# Side-chain substitutions in a minibinder against a bacterial ATPase domain

A methionine stood out on the target's binding surface, at the edge of a hydrophobic helical patch flanked by charged residues. The target was a histidine kinase/HSP90-like ATPase domain-containing protein from Bacillota, possibly represented by a single domain, and the binder was a helical protein of 94 residues.

Target sequence: MNREKFNFIVPAKAENLSMVRLTTSAIASKSNFSIEKIEDLKLCISEICNIIIKSESSEVFNIEYFLESEEIEVSIVGLEKPKQELEDIEMSKMILKALIEDVTFSKDHIKIRLIV

Starting binder sequence: MTEEELEKKYLKDLKFDGERKEEYLKRVAIKSKEKGDDETFENIYKAMIKSLENSVKRSEKKLAKFGALAEKQIKLAIKFIKKLEKIHEEFKAS

The two are predicted to dock like this:
Amino acid sequence: MNREKFNFIVPAKAENLSMVRLTTSAIASKSNFSIEKIEDLKLCISEICNIIIKSESSEVFNIEYFLESEEIEVSIVGLEKPKQELEDIEMSKMILKALIEDVTFSKDHIKIRLIV
Amino acid sequence: MTEEELEKKYLKDLKFDGERKEEYLKRVAIKSKEKGDDETFENIYKAMIKSLENSVKRSEKKLAKFGALAEKQIKLAIKFIKKLEKIHEEFKAS
């Protein structure tokens, strides 16, 4: 009804992180988020993408955005078992939770919710 | 990919990771002060410093084999340790 869905898929490579950040900014800007909140969202999505690259848990960044008037939900989906254990994974989780309160780590996806 | 090419890639990755850590810690400092949550900042800061110190140790072991590249890796990791220390000092003073 008022919920718009956006899908974005690119190869899981560091060279595509700027494209992910630009896309995230463009979508989140359709709602009334502060610049500060949009920057925090972009940092969180970038760190999740870095986790995917380092852990080799997907060959793509497969990102679903769900946008409402006062909320954005971003799901990075299609994750498989990590092929490499990350030395810094617990540090990354602490950073994500410090920047955005609503971050969920699941078996096959990571979800962020940001409320205006 | 040769061993030297892998070490050059590691140097580039270390620079990228260091710049990320600096940016993240600055944002975490702001959020932690807003919430009065010094413990979260301290835990993240300590984890970042430990990660960079481990990079120095790994690169020191490489000096005999990759001399100049390992030296750049050590200098770069130390540079970011100092940047994080400055953020930590400012956080404690605020």
């Amino acid at each position: 009804m008022n919920r718009e869905k956006f899908n974005f898929i690119v190869p899981a490579k560091a060279e595509n992180l700027s494209m992910v950040r630009l896309t995230t900014s463009a979508i989140a800007s359709k709602s009334n988020f502060s610049i500060e909140k949009i920057e925090d969202l972009k940092l969180c999505i970038s760190e999740i993408c870095n986790i995917i690259i380092k852990s080799e848990s997907s060959e793509v960044f497969n990102i679903e955005y769900f946008l409402e008037s006062e909320e954005i939900e971003v799901s990075i989906v299609g994750l498989e078992k990590p092929k490499q254990e990350l030395e810094d994974i617990e540090m990354s989780k602490m950073i994500l939770k410090a920047l955005i309160e609503d971050v969920t780590f699941s078996k096959d996806h990571i979800k962020i919710r940001l409320i205006v | 990919m040769t061993e030297e090419e892998l070490e050059k890639k590691y140097l580039k990755d270390l620079k990228f990771d260091g710049e990320r850590k600096e940016e993240y810690l600055k944002r975490v400092a702001i959020k932690s002060k807003e919430k009065g949550d010094d413990e979260t900042f301290e835990n993240i800061y300590k984890a970042m410093i430990k990660s960079l110190e481990n990079s120095v140790k790994r690169s020191e072991k490489k000096l005999a084999k990759f001399g100049a590249l390992a030296e750049k890796q050590i200098k770069l990791a130390i540079k970011f340790i100092k940047k994080l220390e400055k953020i930590h000092e400012e956080f404690k003073a605020s």

All structures were computed, and every verdict on binding came from a prediction about the interface, not from a measurement.

That methionine, the target's Met91, lay against the binder's Lys21, Ala47 and Met48, and the patch continued through the target's Met94, Ile95, Ala98 and Leu99. The binder's first helix also reached a second target helix, bearing Asp40, Leu43, Glu47 and Lys54. Each variant carried one substitution in the binder and was compared with the best design so far, initially the starting sequence.

## Lysine in place of Asp17

Lysine at position 17, in the first helix, brought a large predicted loss. The aspartate had formed a salt bridge with the target's Lys54, whereas the variant could not be placed on the target with confidence. Reversing the charge probably turned attraction into repulsion.

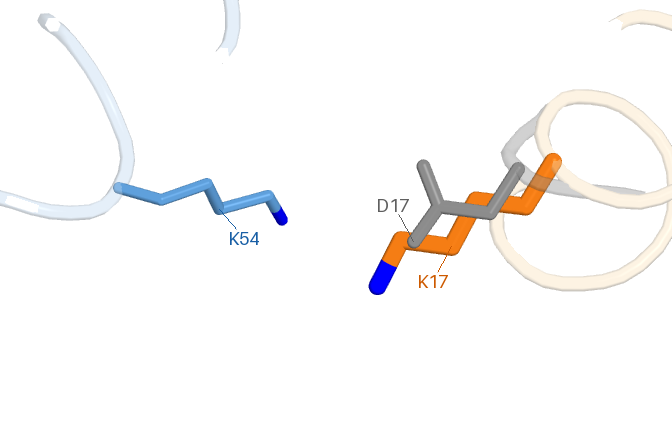
Lysine in place of Asp17 near the target's Lys54, with the old side chain gray, the new one orange and target residues blue. These views use one predicted model apiece and draw its polar contacts as dashes; the discussion ignores those that don't recur across predictions.

## Arginine in place of Tyr24

The variant with arginine at position 24 ranked lower. The tyrosine, in the first helix, had rested against the target's Leu43, Glu47 and Ile95 and hydrogen-bonded to Glu47. Arginine kept both hydrophobic neighbours and formed a salt bridge with Glu47. That glutamate already paired with the binder's Arg20, so another positive charge may have added little while sitting poorly among nonpolar groups.

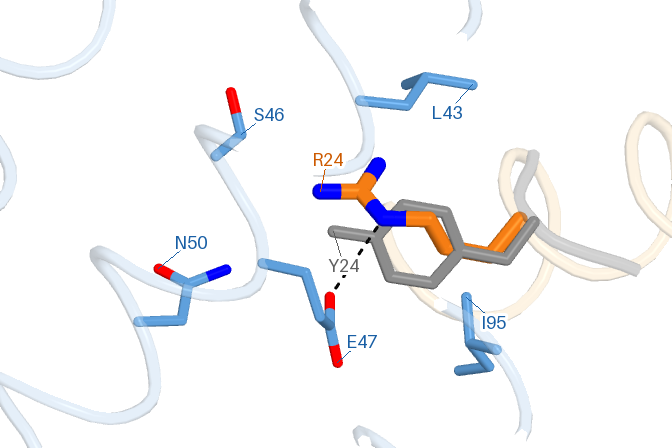
Arginine in place of Tyr24, with the target's Leu43, Glu47 and Ile95.

## Lysine in place of Ala47

With lysine at position 47, in the second helix, the binder was predicted to bind more weakly. Alanine's methyl group had touched the target's Met91, and no reliable arrangement emerged for the variant. The longer side chain probably lacked room there.

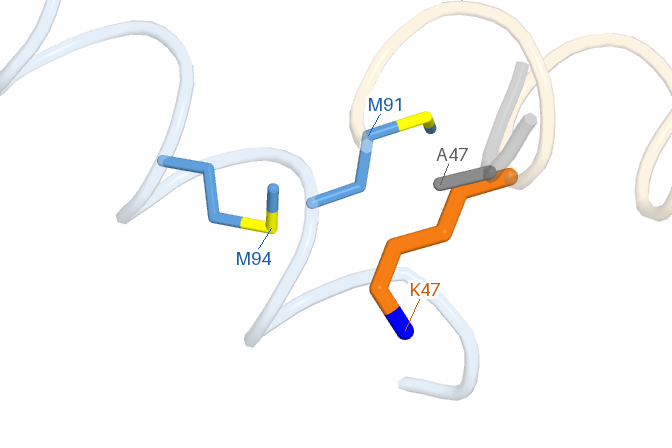
Lysine in place of Ala47, beside the target's Met91 and Met94.

## Glutamine in place of Lys35

Glutamine at position 35 made binding much less likely, by the model. The lysine, late in the first helix, had paired with the target's Glu101. Glutamine can donate hydrogen bonds but has no charge, and the lost attraction may explain why the variant's placement became uncertain.

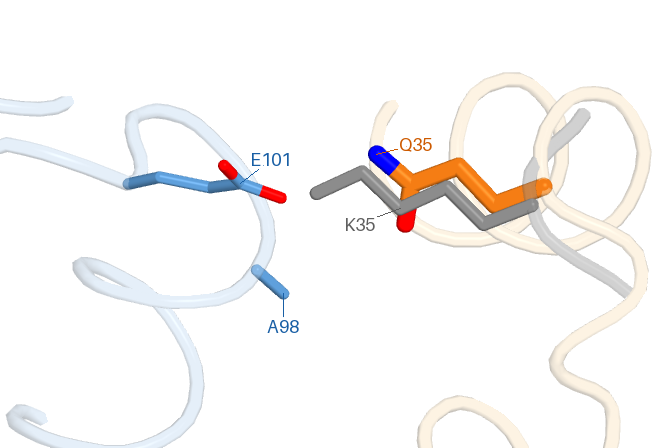
Glutamine in place of Lys35, with the target's Ala98 and Glu101.

## Glutamate in place of Ile44

A large predicted loss followed from glutamate at position 44, in the second helix. Isoleucine had nestled against the target's Met94 and Ile95, and the variant found no dependable binding mode. Glutamate presumably could not replace that hydrophobic fit, and burying a carboxylate is costly in itself.

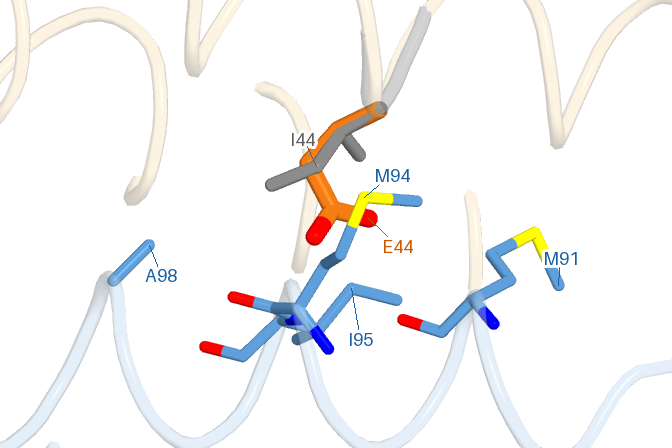
Glutamate in place of Ile44, laid onto the earlier design's pose, near the target's Met91, Met94, Ile95 and Ala98.

## Histidine in place of Arg20

Histidine at position 20, in the first helix, lowered the ranking. Arginine had formed a salt bridge with the target's Glu47, despite lying near the like charge of the target's Lys54. The variant's position on the target was unresolved. Being shorter and mostly neutral, histidine was probably a poor partner for the glutamate.

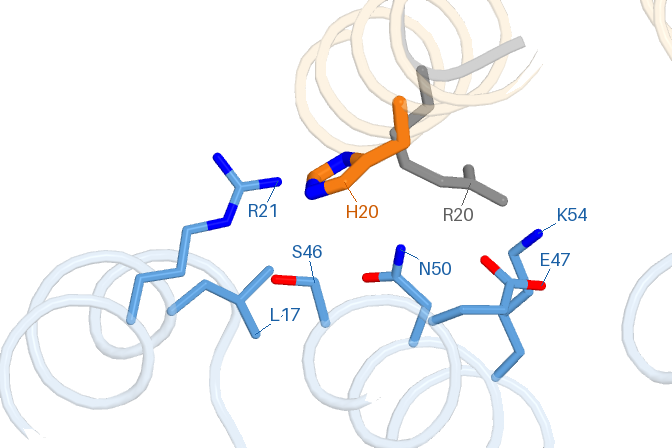
Histidine in place of Arg20, with the target's Ser46, Glu47, Asn50 and Lys54.

## Serine in place of Glu23

Serine at position 23 left the ranking essentially unchanged. The glutamate, in the first helix, had leaned on the target's Leu43, while serine made no lasting contact. That interaction appeared dispensable, but removing it offered no advantage, and the starting design was retained.

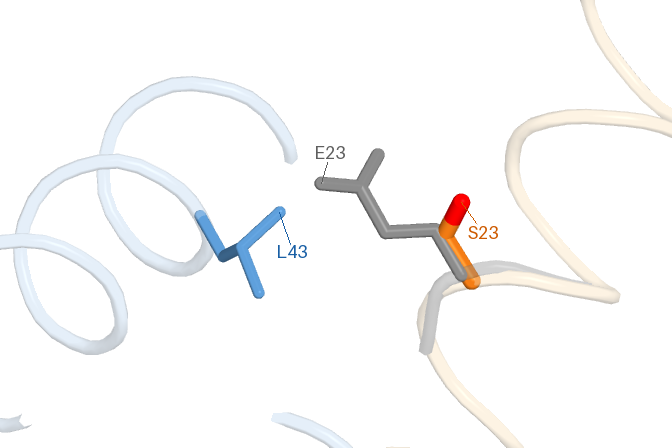
Serine in place of Glu23, next to the target's Leu43.

## Valine in place of Ile44

The binder with valine at position 44 was predicted to bind far more weakly. Isoleucine's contacts with the target's Met94 and Ile95 gave way to a complex too uncertain to interpret. Valine is also hydrophobic and branched but is one carbon smaller, which suggested that the position needed isoleucine's reach as well as its nonpolar character.

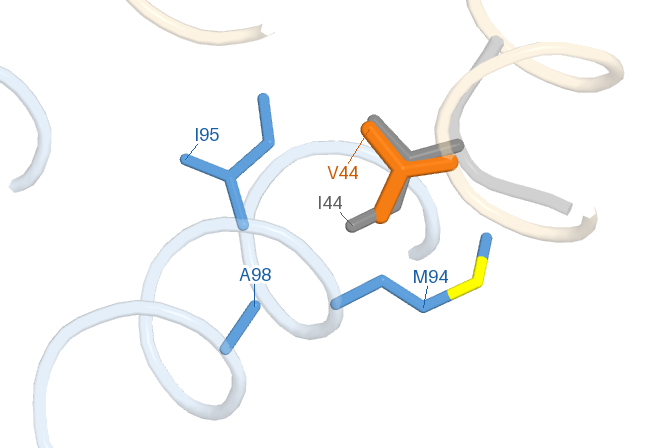
Valine in place of Ile44, with the target's Met94, Ile95 and Ala98.

## Serine in place of Tyr24

Serine at position 24 brought a large predicted gain. It only grazed the target's Leu43 and Ile95 and gave up tyrosine's hydrogen bond to the target's Glu47, while the binder's Val28 gained a contact with the target's Leu99. Since both tyrosine and arginine fared worse, bulk here may have kept the first helix from settling onto the hydrophobic patch. This variant became the best design so far, and Ser24 was carried forward.

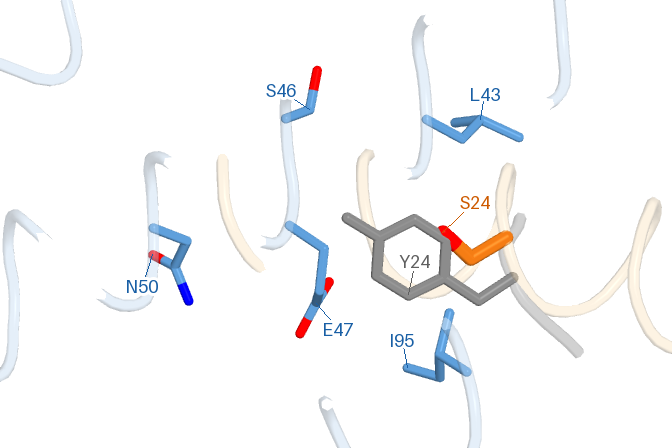
Serine in place of Tyr24, with the target's Leu43, Glu47 and Ile95.

## Glutamate in place of Lys26

Glutamate at position 26, in the first helix, ranked below the Ser24 design. Neither side chain engaged the target consistently, so the contacts did not explain the result. Added negative charge may have been unfavourable near a largely acidic site.

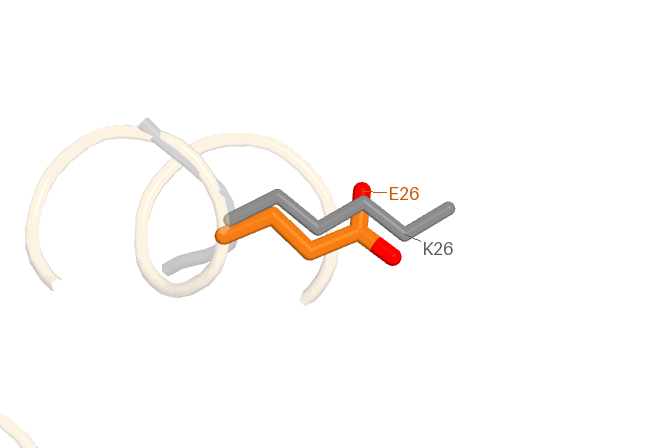
Glutamate in place of Lys26, with no target residue close enough to draw.

## Leucine in place of Lys21

With leucine at position 21, in the first helix, the binder was much less likely to bind, by the model. Leucine touched the target's Met91 as lysine had, and the binder's Ser51 now reached that methionine too. No lost contact accounted for the outcome. Lysine's flexible chain may have suited the patch's edge better, covering the methionine while leaving its charge in water.

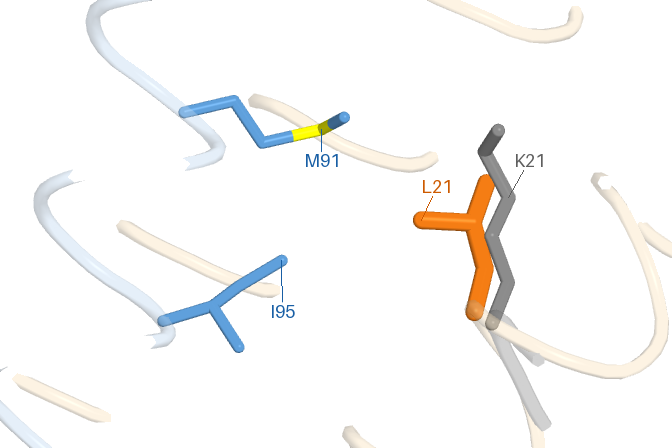
Leucine in place of Lys21, with the target's Met91 and Ile95.

## Leucine in place of Tyr10

Leucine at position 10 gave a large predicted loss. Both residues stayed clear of the interface, early in the first helix, yet contacts changed elsewhere. The binder's Lys21 approached the like-charged Lys54 of the target, and the target's Glu87 switched salt-bridge partners from the binder's Arg58 to its Lys50. The tyrosine may have helped hold the binder's helices in position.

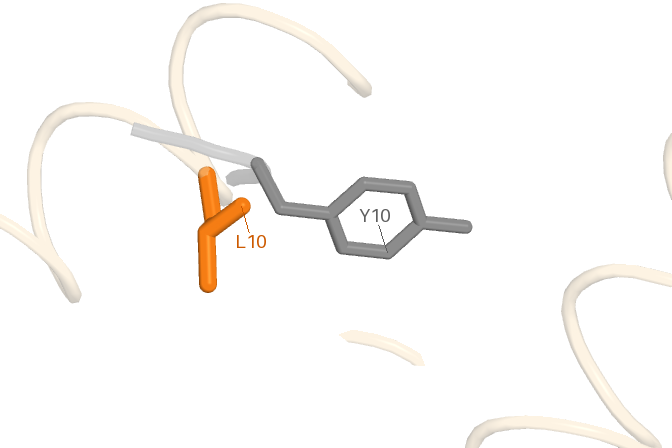
Leucine in place of Tyr10, with no target residue in range.

## Phenylalanine in place of Met48

Phenylalanine at position 48, in the second helix, ranked far lower. Methionine had spanned the target's Met91 and Ile95, but the ring reached only Ile95. The target's Met91 gained the binder's Ile44 as a neighbour and lost its Lys21. The binder's Ser51 and Arg58 also lost their links to the target's Asp88 and Glu87, respectively. A rigid ring probably could not follow the surface as methionine had.

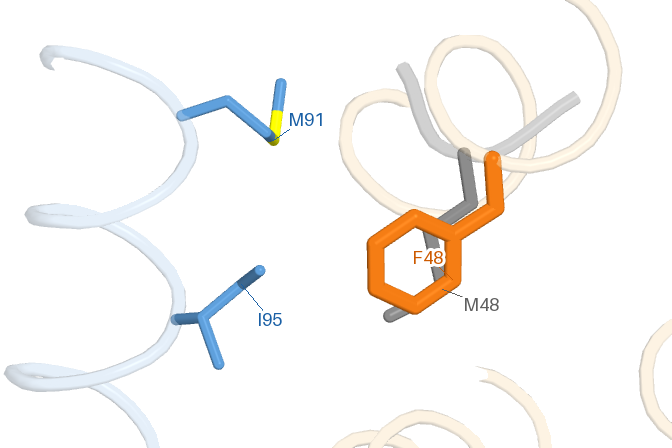
Phenylalanine in place of Met48, beside the target's Met91 and Ile95.

## Histidine in place of Ser51

Predicted binding became much weaker with histidine at position 51, in the second helix. Serine had hydrogen-bonded to Asp88 in a target loop. Histidine pressed against the target's Asp88 and Met91 without that bond, and the binder's Arg58 parted from the target's Glu87. The space appeared to suit a small hydroxyl group better than a ring.

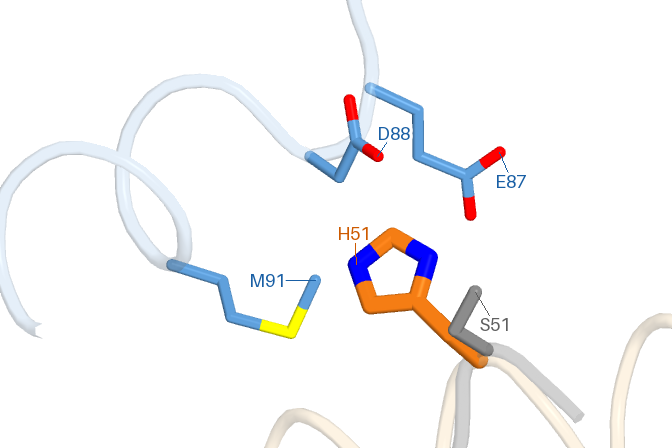
Histidine in place of Ser51, with the target's Glu87, Asp88 and Met91.

## Threonine in place of Ile44

Threonine at position 44 led to a large predicted loss. It merely brushed the target's Met94 and Ile95, where isoleucine had fitted closely, although the binder's Asn43 gained a contact with Met94. Like glutamate and valine, threonine offered less hydrophobic surface than isoleucine, a plausible common cause of all three losses.

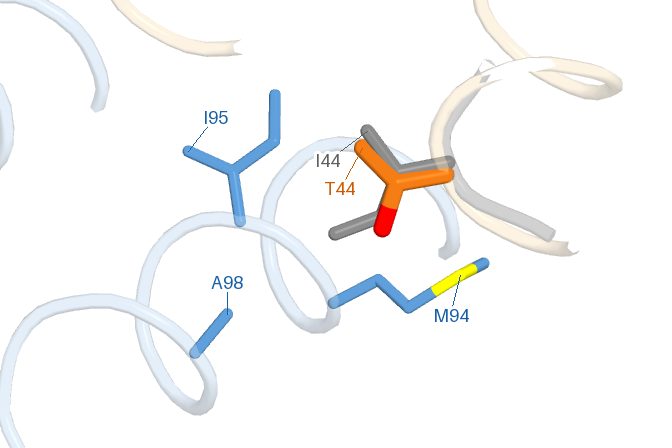
Threonine in place of Ile44, with the target's Met94, Ile95 and Ala98.

## Lysine in place of Ile81

The model judged the variant with lysine at position 81 much less likely to bind. The isoleucine, in the third helix, had no regular partner on the target, yet the variant could not be positioned reliably. A charge here may have disturbed the binder's own core, though the interface contacts could not establish this.

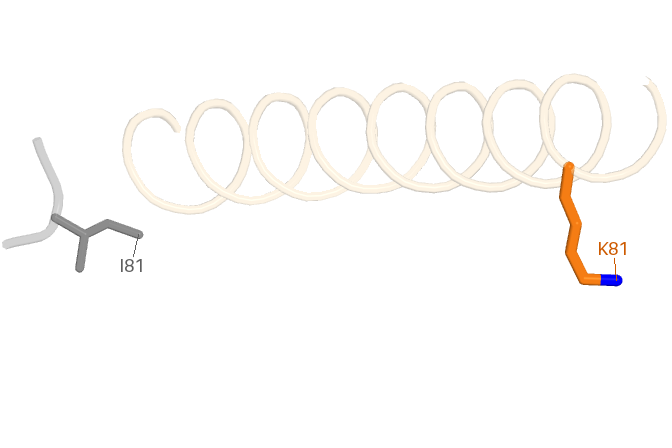
Lysine in place of Ile81, laid onto the earlier design's pose, with no target residue nearby.

## Leucine in place of Ala47

Leucine at position 47 ranked far below the best design so far. It preserved alanine's contact with the target's Met91, and the binder's Asn43 met the target's Met94, but the salt bridge from the binder's Arg58 to the target's Glu87 disappeared. Together with the lysine variant, this suggested that a larger side chain, charged or not, displaced the second helix.

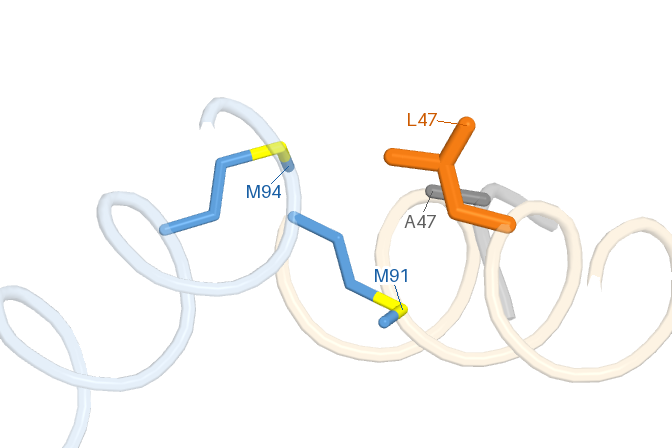
Leucine in place of Ala47, beside the target's Met91 and Met94.

## Serine in place of Lys46

With serine at position 46, in the second helix, the binder was predicted to bind more tightly. Neither residue held a contact with the target, but the binder's Arg20 gained a hydrogen bond to the target's Asn50. The benefit was presumably indirect, perhaps a small adjustment in how the binder sat. This variant, carrying Ser24 and Ser46, became the best design so far.

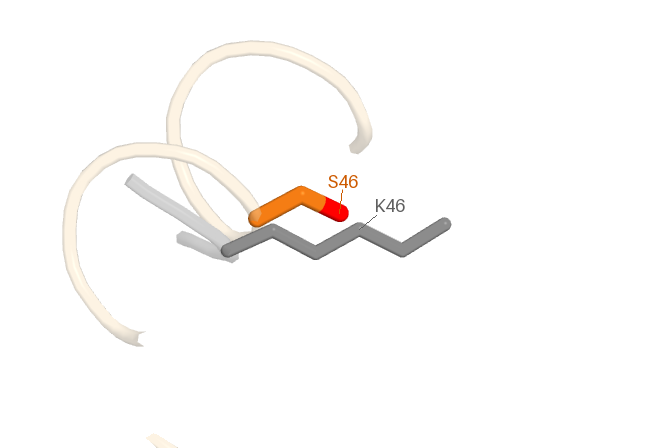
Serine in place of Lys46, with no target residue close enough to show.

## Leucine in place of Lys62

Leucine at position 62 produced a large predicted loss against the design with both serines. Like the lysine, it lay in the second helix without a persistent target contact, and the interface offered no explanation. Removing a positive charge was not harmful everywhere, as position 46 had shown.

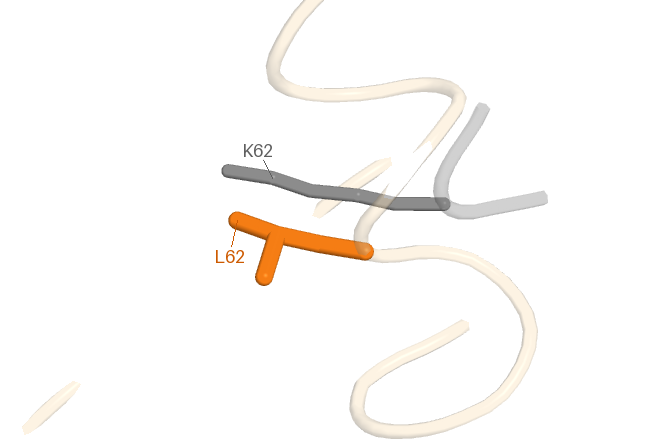
Leucine in place of Lys62, with no target residue within drawing distance.

## The resulting design

The best design overall had serine in place of both Tyr24 and Lys46. It ranked far higher than the starting design, and its interface was predicted with confidence.

Final binder sequence: MTEEELEKKYLKDLKFDGERKEESLKRVAIKSKEKGDDETFENIYSAMIKSLENSVKRSEKKLAKFGALAEKQIKLAIKFIKKLEKIHEEFKAS

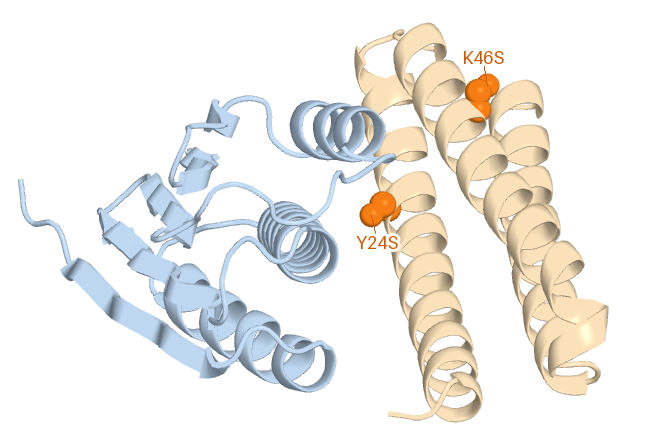
The whole final complex, with the target pale blue, the binder pale orange and the side chains that differ from the start as orange spheres.

## What the target asked of a binder

The predictions favoured a closely fitted cover for the target's hydrophobic patch. On the binder, this meant isoleucine at 44 against Met94 and Ile95, flexible methionine at 48 against Met91 and Ile95, and small alanine at 47 and long lysine at 21 against Met91. The binder's Val28 covered the target's Ala98 and Leu99, aided, it seemed, by a small serine at 24.

Around the patch, the predictions favoured complementary polar groups: aspartate at 17 for the target's Lys54, arginine at 20 for its Glu47 and Asn50, and serine at 51 for its Asp88. The binder's Arg27 and Lys31 paired with the target's Asp40, although neither was varied. Lysine was preferred to glutamine at 35, even though its salt bridge was not among the final contacts.

The changes to avoid, by these predictions, were added bulk at 24, 47 or 51, a rigid ring at 48, less hydrophobic surface at 44, and the loss of paired charges. Distance from the interface did not make a substitution safe: serine was favoured at 46, but Tyr10, Lys26, Lys62 and Ile81 each ranked above the replacement tried.